Designing a minibinder against a DUF2442 domain-containing protein

The surface that the binder covers on this target, a DUF2442 domain-containing protein from Coriobacteriia, is made mostly of loops, with a few helix and strand residues. It mixes acidic side chains with aromatic rings, methionines and lysines.

Target sequence: MKWVCGLKILSVEPTEKGTLVMKWSDDSMRVFDPMPRLKGDFMDRLRDPGYFKKVRITEFGDAVEWPGGQDFAPESLYENSVLLSAAE

The binder has 93 residues and three helices.

Starting sequence: SPEEREEEELARAFKKEMETLIIDAERAMEKAARFGHPEHYERIESIYNKLIEGLTFVETEPLSPESAEELKEVIKSTKKVLAKAEVILAASQ

Computed backbone of the complex, before any changes:
């Protein structure tokens, strides 16, 4: 039996509404809204649009992060996102 | 056979390293919970669960070149997550 790591994020695009549009390695496009999850000063930095735009995919492609160290678990990004129309 | 001995030695090394990281992850999760950092807790928990799965795999399945590379990636990712968590949680004390 082969052990294989989970899905990867292929792209992330921050929106002006404060959401993340993501393409995943299963060909899904998903929108994640982080704002209801932000708690405390450290995470509240993400409410600043100029800072929010600095999101990048992590080195191993399983999550997203910001320069100050904010991130979200891959399970949260995937399971708490809304599926957009699948790629054709 | 020499191939079986090499596989057993590699599996033992992975097991030892993952067991150490599991302890570190558990301690980091305790800190994240105590200091009210739910997103950090979830991130560390995600890596912790992958380590448990990897340890179970090493104990129950033959180690292939492909699975060995994936275990190495999990270990590297874990170290980065825990290093980041250490800095963030220390600043919250």
């Amino acid at each position: 039996m082969k052990w294989v790591c989970g899905l990867k994020i292929l792209s992330v695009e921050p929106t002006e509404k404060g959401t993340l549009v993501m393409k995943w390695s299963d060909d899904s496009m998903r929108v994640f809204d982080p704002m209801p999850r932000l708690k405390g000063d450290f995470m509240d930095r993400l409410r600043d649009p100029g800072y929010f735009k600095k999101v990048r995919i992590t080195e191993f492609g399983d999550a997203v992060e910001w320069p100050g160290g904010q991130d979200f678990a891959p399970e949260s990004l995937y399971e708490n996102s809304v599926l957009l129309s699948a790629a054709e | 056979s020499p191939e079986e001995r090499e596989e057993e030695e590699l599996a033992r090394a992975f097991k030892k390293e993952m067991e150490t990281l599991i302890i570190d992850a558990e301690r980091a999760m305790e800190k994240a919970a105590r200091f009210g950092h739910p997103e950090h807790y979830e991130r560390i928990e995600s890596i912790y669960n992958k380590l448990i799965e990897g340890l179970t795999f090493v104990e129950t399945e033959p180690l292939s070149p492909e699975s060995a590379e994936e275990l190495k990636e999990v270990i590297k990712s874990t170290k980065k997550v825990l290093a980041k968590a250490e800095v963030i949680l220390a600043a919250s004390q």

At the start, binder helices 2 and 3 face the target. On helix 2, R43 forms salt bridges with target D62 and D71. On helix 3, K80 pairs with target E59, and K84 with target E65 and D71. Binder F57, E70, L71 and V74 gather around target W3.

Each trial makes one or two replacements in the best design so far and is compared with that design. All structures here, and all verdicts on whether binding goes up, goes down or holds, come from computation and not from measurement.

Trial 1. What does R43->E do in binder helix 2?

Prediction: A large loss. The arginine pairs with target D62 and D71, and with glutamate the binder cannot be placed reliably. An acid facing two acids is probably repelled.

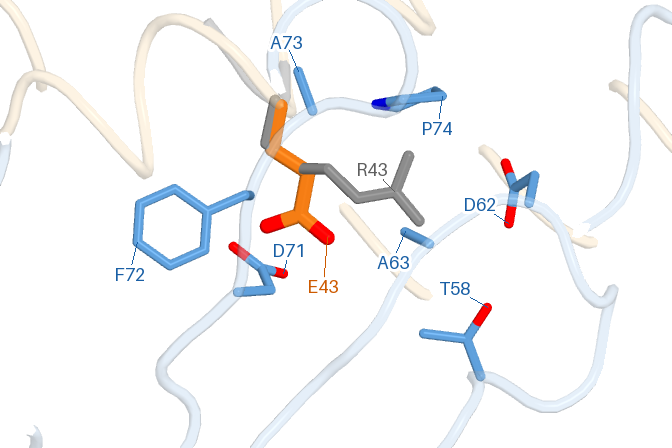
R43->E overlaid on the earlier pose near target D62 and D71, with the old side chain gray, the new one orange and target residues blue. Each close-up shows one of several predicted models, with close polar atoms joined by dashes; the text counts only contacts that most of the models share.

Trial 2. What about R43->K in helix 2 with K80->R in helix 3?

Prediction: The variant ranks far worse. The original residues form salt bridges, R43 with target D62 and D71 and K80 with target E59. Both charges are preserved, yet no dependable pose emerges. Side-chain shape may matter as well as charge, though neither replacement can be blamed alone.

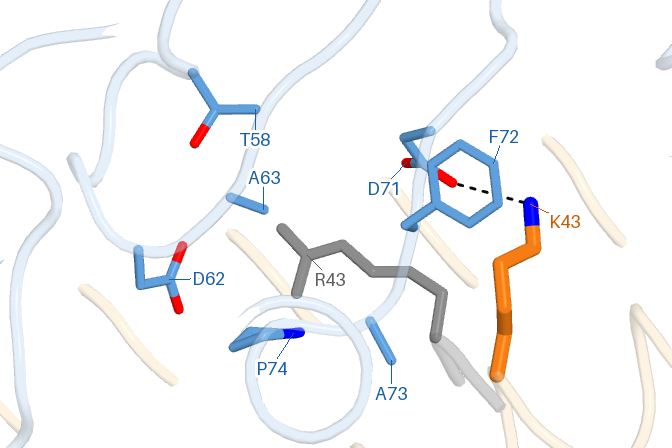
R43->K with target D62, D71 and A73.

Trial 3. How does E70->G in helix 3 fare?

Prediction: A gain, and G70 is carried forward. The glutamate lies against target W3, whereas glycine only grazes W3 and C5. Elsewhere, binder E73 gains a salt bridge to target K8, and binder S77 a hydrogen bond to target D62. Removing a charged side chain from beside the ring may let the helix settle more comfortably.

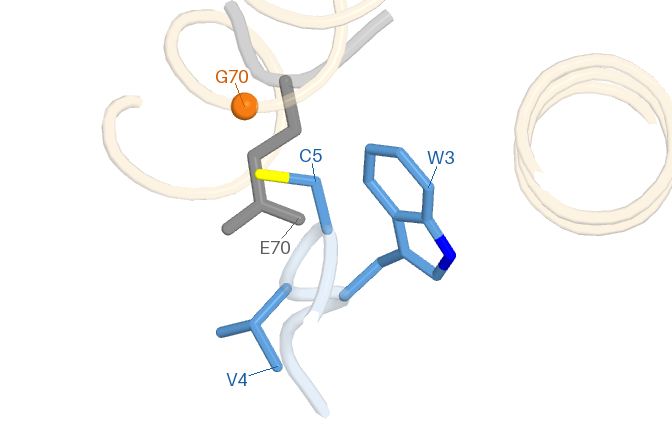
E70->G with target W3, V4 and C5.

Trial 4. What follows from E39->R in helix 2 with K76->E in helix 3?

Prediction: Predicted affinity falls. R39 keeps the glutamate's contacts with target M43 and F72 and adds a hydrogen bond to the backbone of target R37, while E76 loses the lysine's contact with target F60. The cost could lie in bringing two arginines together or in the lost packing.

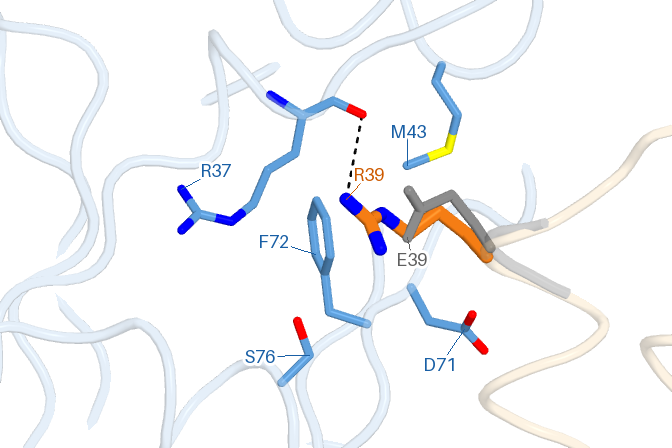
E39->R with target R37, M43 and F72.

Trial 5. What do E42->Y in helix 2 and K76->A in helix 3 do together?

Prediction: The pair ranks better, and both replacements stay. Position 42 only brushes target A73 before and after, and A76 rests on target F60 as the lysine does. The clearer change is at binder E39, which gains a salt bridge to target R37 and a hydrogen bond to target S76. The benefit may be indirect, and its source within the pair is unknown.

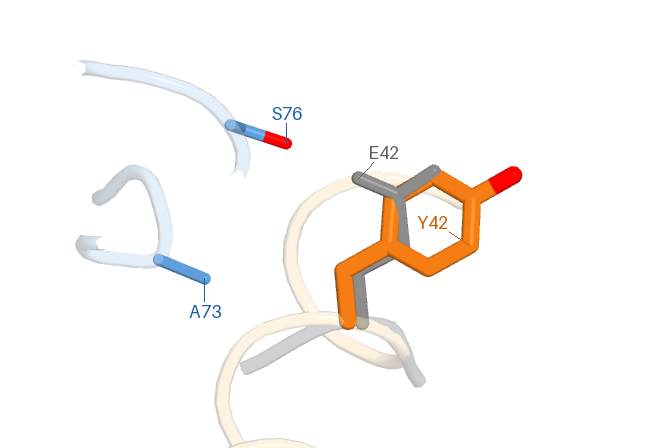
E42->Y with target A73 and S76.

Trial 6. What happens with E39->N in helix 2?

Prediction: The predicted effect is strongly negative. E39 has its bonds to target R37 and S76 and touches target M43 and F72, while the variant has no reliable pose. Asparagine is shorter and cannot form the salt bridge, on which this arrangement of the complex may depend.

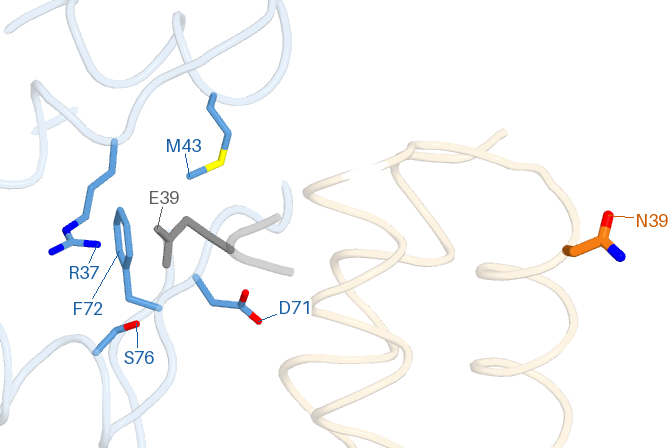
E39->N overlaid on the earlier pose, with target R37, M43, F72 and S76.

Trial 7. How do E39->W in helix 2 and A76->I in helix 3 compare?

Prediction: The variant is inferior by the score. W39 touches only target M43, giving up the bonds to target R37 and S76. I76 meets target F60 just as alanine does. The lost polar contacts are the likelier cause, although the two replacements are not tested apart.

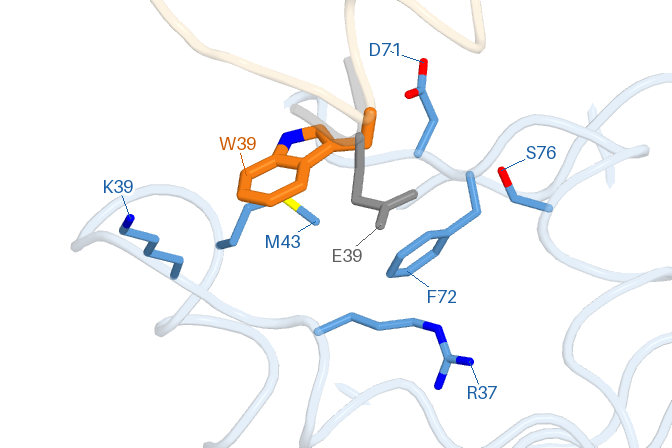
E39->W with target R37, M43, F72 and S76.

Trial 8. What is the effect of R43->Y in helix 2?

Prediction: Predicted affinity is about level, and R43 stays. Tyrosine trades the salt bridge with target D62 for a hydrogen bond, keeps contact with target A63 and D71, and reaches target A73 and P74. Other contacts come and go: binder H40 gains a hydrogen bond to target D71, for instance, while binder E39 loses its salt bridge. A large hydrogen-bond donor can apparently stand in for the positive charge.

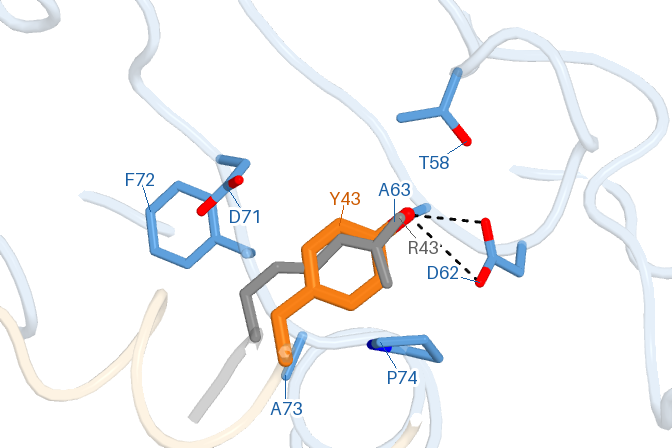
R43->Y with target D62, A63, D71, A73 and P74.

Trial 9. Where does K50->I in helix 2 rank?

Prediction: It ranks worse. The lysine lightly touches target W3, D62 and P74, and isoleucine keeps only the faint contact with W3, although binder H40 gains a hydrogen bond to target D71. Such light contacts explain little, but a positive charge near target D62 may be useful.

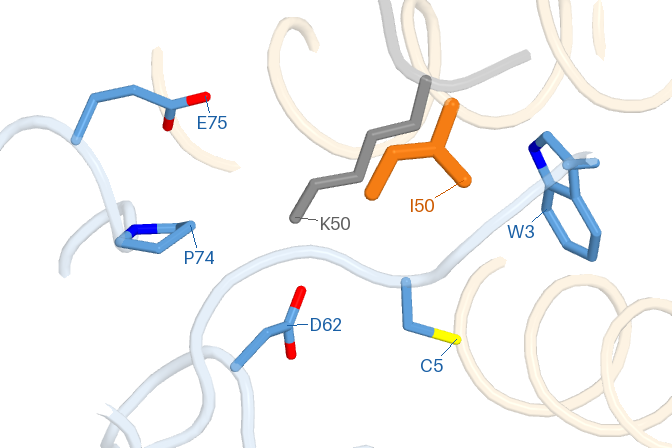
K50->I with target W3, D62 and P74.

Trial 10. What comes of E73->K in helix 3?

Prediction: Predicted affinity rises, and K73 is adopted. The glutamate pairs with target K8 and lies against target F60, whereas the lysine has no lasting contact. The binder shifts on the target and brings in helix 1: its F14 meets target W3, and its E17 takes over both target K8 and F60. Binder E39 lets go of target R37 and M43, and binder L71 leaves target W3. Reversing the charge plausibly disfavors the old pose and lets helix 1 engage.

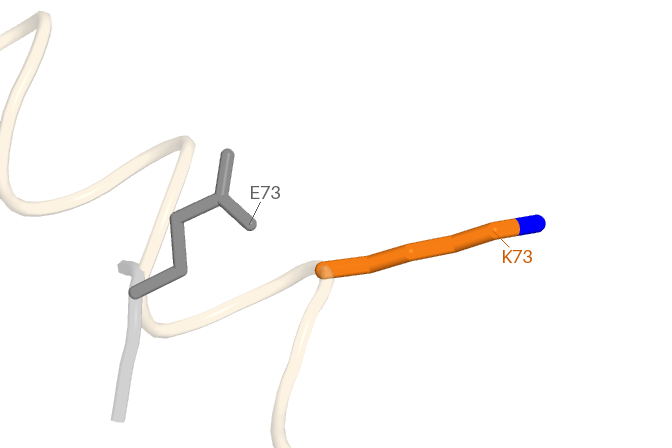
E73->K with the old binder overlaid on the new pose and no target residue near enough to draw.

Trial 11. What does G54->L do in helix 2?

Prediction: A large predicted loss. The glycine just grazes target W3, and with leucine no trustworthy pose is found. The absence of a side chain probably leaves room that the tryptophan ring needs.

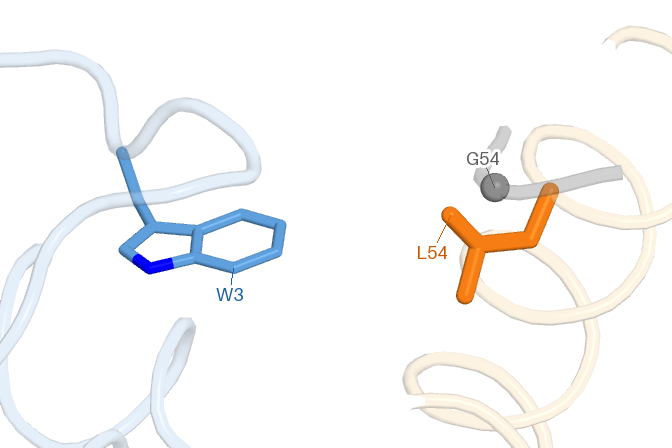
G54->L with target W3.

Trial 12. How do D24->N and F35->L, both in helix 1, fare?

Prediction: They rank far worse. D24 hydrogen-bonds to target T58 and to the backbone of target E59 and F60, despite the like charge of target D62 nearby, and F35 rests against target F42. Neither new residue holds a contact. The pose shifts, binder F14 and E17 lose their partners, and helix 3 returns to target W3 and F60. Either replacement could be loosening helix 1.

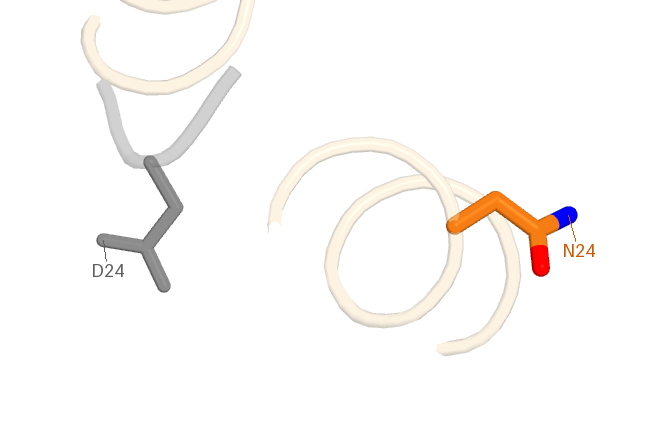
D24->N with the old binder overlaid on the new pose and no target residue in drawing range.

Trial 13. What about I23->K in helix 1?

Prediction: Predicted affinity falls sharply. The isoleucine sits against target E59. Lysine might be expected to pair with that acid, but it finds no steady partner, and the pose again moves binder F14 and E17 off the target. Nonpolar packing seems to count for more here than an opposite charge.

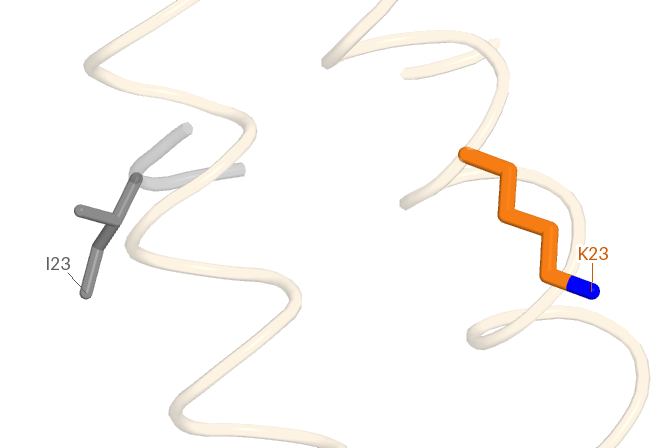
I23->K with the old binder overlaid on the new pose and no target residue close enough to show.

Trial 14. What is the effect of D24->Y in helix 1?

Prediction: The variant is far inferior by the score. Tyrosine loses the aspartate's hydrogen bonds to target T58, E59 and F60, and binder F14 and E17 disengage as the pose shifts. This single replacement suggests that D24 anchors helix 1, its small carboxylate fitting a loop that a bulky ring cannot.

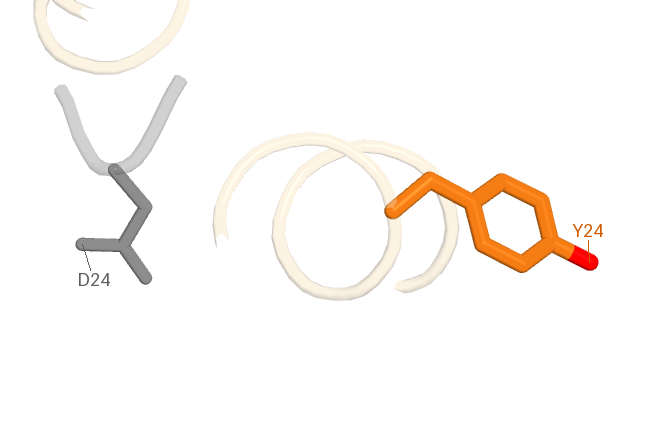
D24->Y with the old binder overlaid on the new pose and no target residue near enough to draw.

Trial 15. What happens with L21->N in helix 1?

Prediction: The predicted loss is large. The leucine lies against target F60, and the asparagine variant cannot be placed with confidence. A polar amide is probably a poor partner for that nonpolar ring.

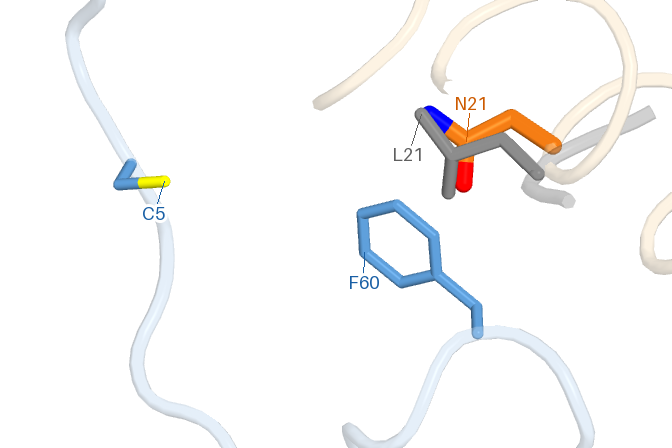
L21->N with target C5 and F60.

Trial 16. What do K50->F and F57->W do together in helix 2?

Prediction: The pair ranks far worse. In the best design so far, K50 forms a salt bridge with target D62 and touches target F60, while F57 sits against target M1 and W3. The variant has no reliable pose. The lost charge, crowding by the larger ring at 57, or both may be responsible.

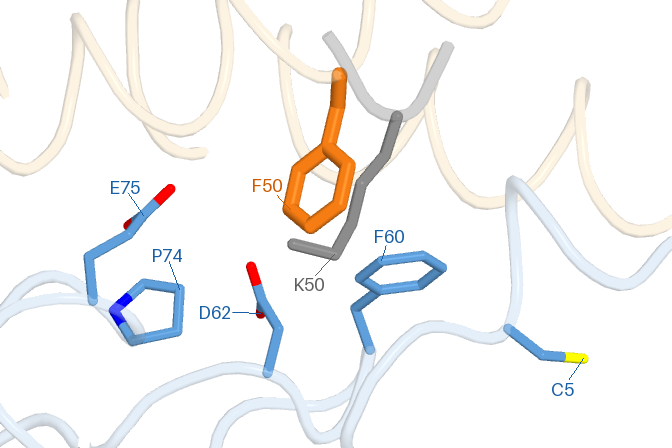
K50->F with target C5, F60 and D62.

Trial 17. How does S67->D in helix 3 compare?

Prediction: The predicted effect is positive, and D67 is kept. Neither residue has a steady contact with the target. Binder E53 now meets target W3, and binder H40 moves its hydrogen bond from the backbone of target G69 to target D71. The contacts do not clearly explain the gain.

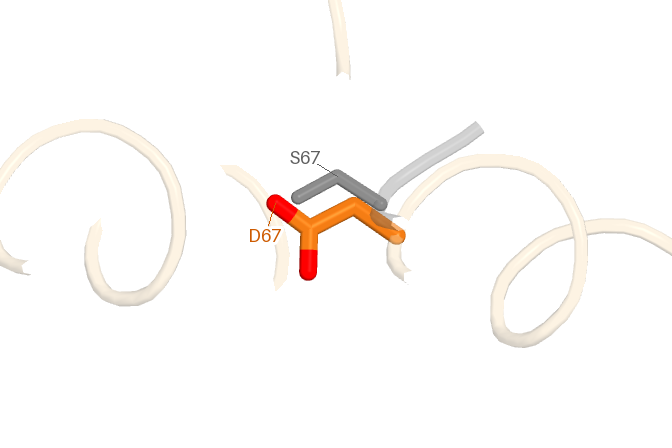
S67->D, with no target residue close enough to show.

Trial 18. What follows from K31->N in helix 1 with E39->N in helix 2?

Prediction: The pair is superior by the score, and both are carried forward. N31 gives up the lysine's salt bridges with target E65 and D71 but still touches target G69. N39 exchanges contacts with target F72, A73 and S76 for a hydrogen bond to the backbone of target D71. Binder H37 gains a hydrogen bond to the backbone of target K39, binder H40 switches from target D71 back to G69, and binder R43 settles against target D71.

E39->N alone is a large predicted loss in trial 6, but here the glutamate no longer has a salt bridge to lose. The changed pose or the accompanying K31->N may account for the difference.

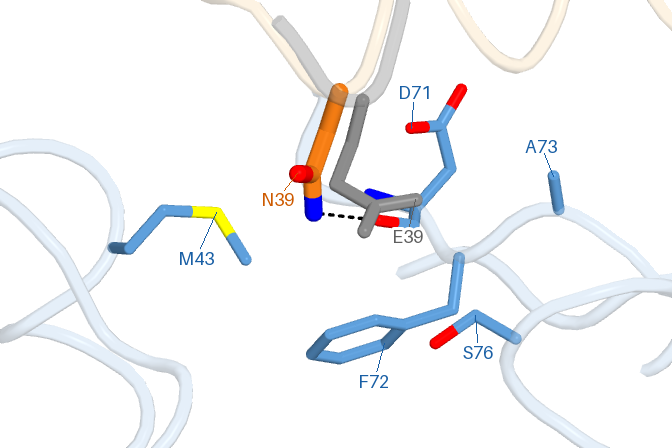
E39->N with target D71, F72, A73 and S76.

The best design overall is that of trial 18, which ranks far better than the start and has a confidently predicted interface. It carries K31->N, E39->N, E42->Y, S67->D, E70->G, E73->K and K76->A.

Final sequence: SPEEREEEELARAFKKEMETLIIDAERAMENAARFGHPNHYYRIESIYNKLIEGLTFVETEPLSPEDAEGLKKVIASTKKVLAKAEVILAASQ

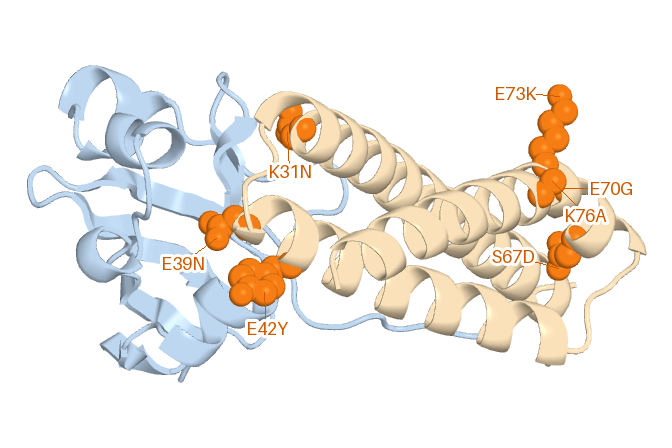
The whole final complex, with the target pale blue, the binder pale orange and side chains that differ from the start as orange spheres.

What does this target want from a binder? The predictions favor one that lies on it with helices 1 and 2, while helix 3, which holds four of the retained replacements, ends up off the interface. They favor nonpolar partners for the target's rings: binder F14, M18 and F57 at target W3, with G54 leaving room, binder L21 at target F60, and binder F35 at target F42. Of these, only G54 and L21 are tested singly. Binder I23 is also preferred to lysine beside target E59.

Among polar contacts, they favor aspartate at binder 24 for the target loop from T58 to F60, and lysine at binder 50 and arginine at binder 43 for target D62, with tyrosine at 43 about equal in the earlier pose. In the final model, binder E17 and R27 pair with target K8 and E65, and binder H37, N39 and H40 hydrogen-bond to the target backbone.

The predictions disfavor an acid at binder 43, bulky side chains at 24 or 54, polar ones at 21 or 23, and nonpolar ones at 50. The preference at binder 39 appears to depend on its surroundings, so a replacement there is worth judging afresh when the pose changes.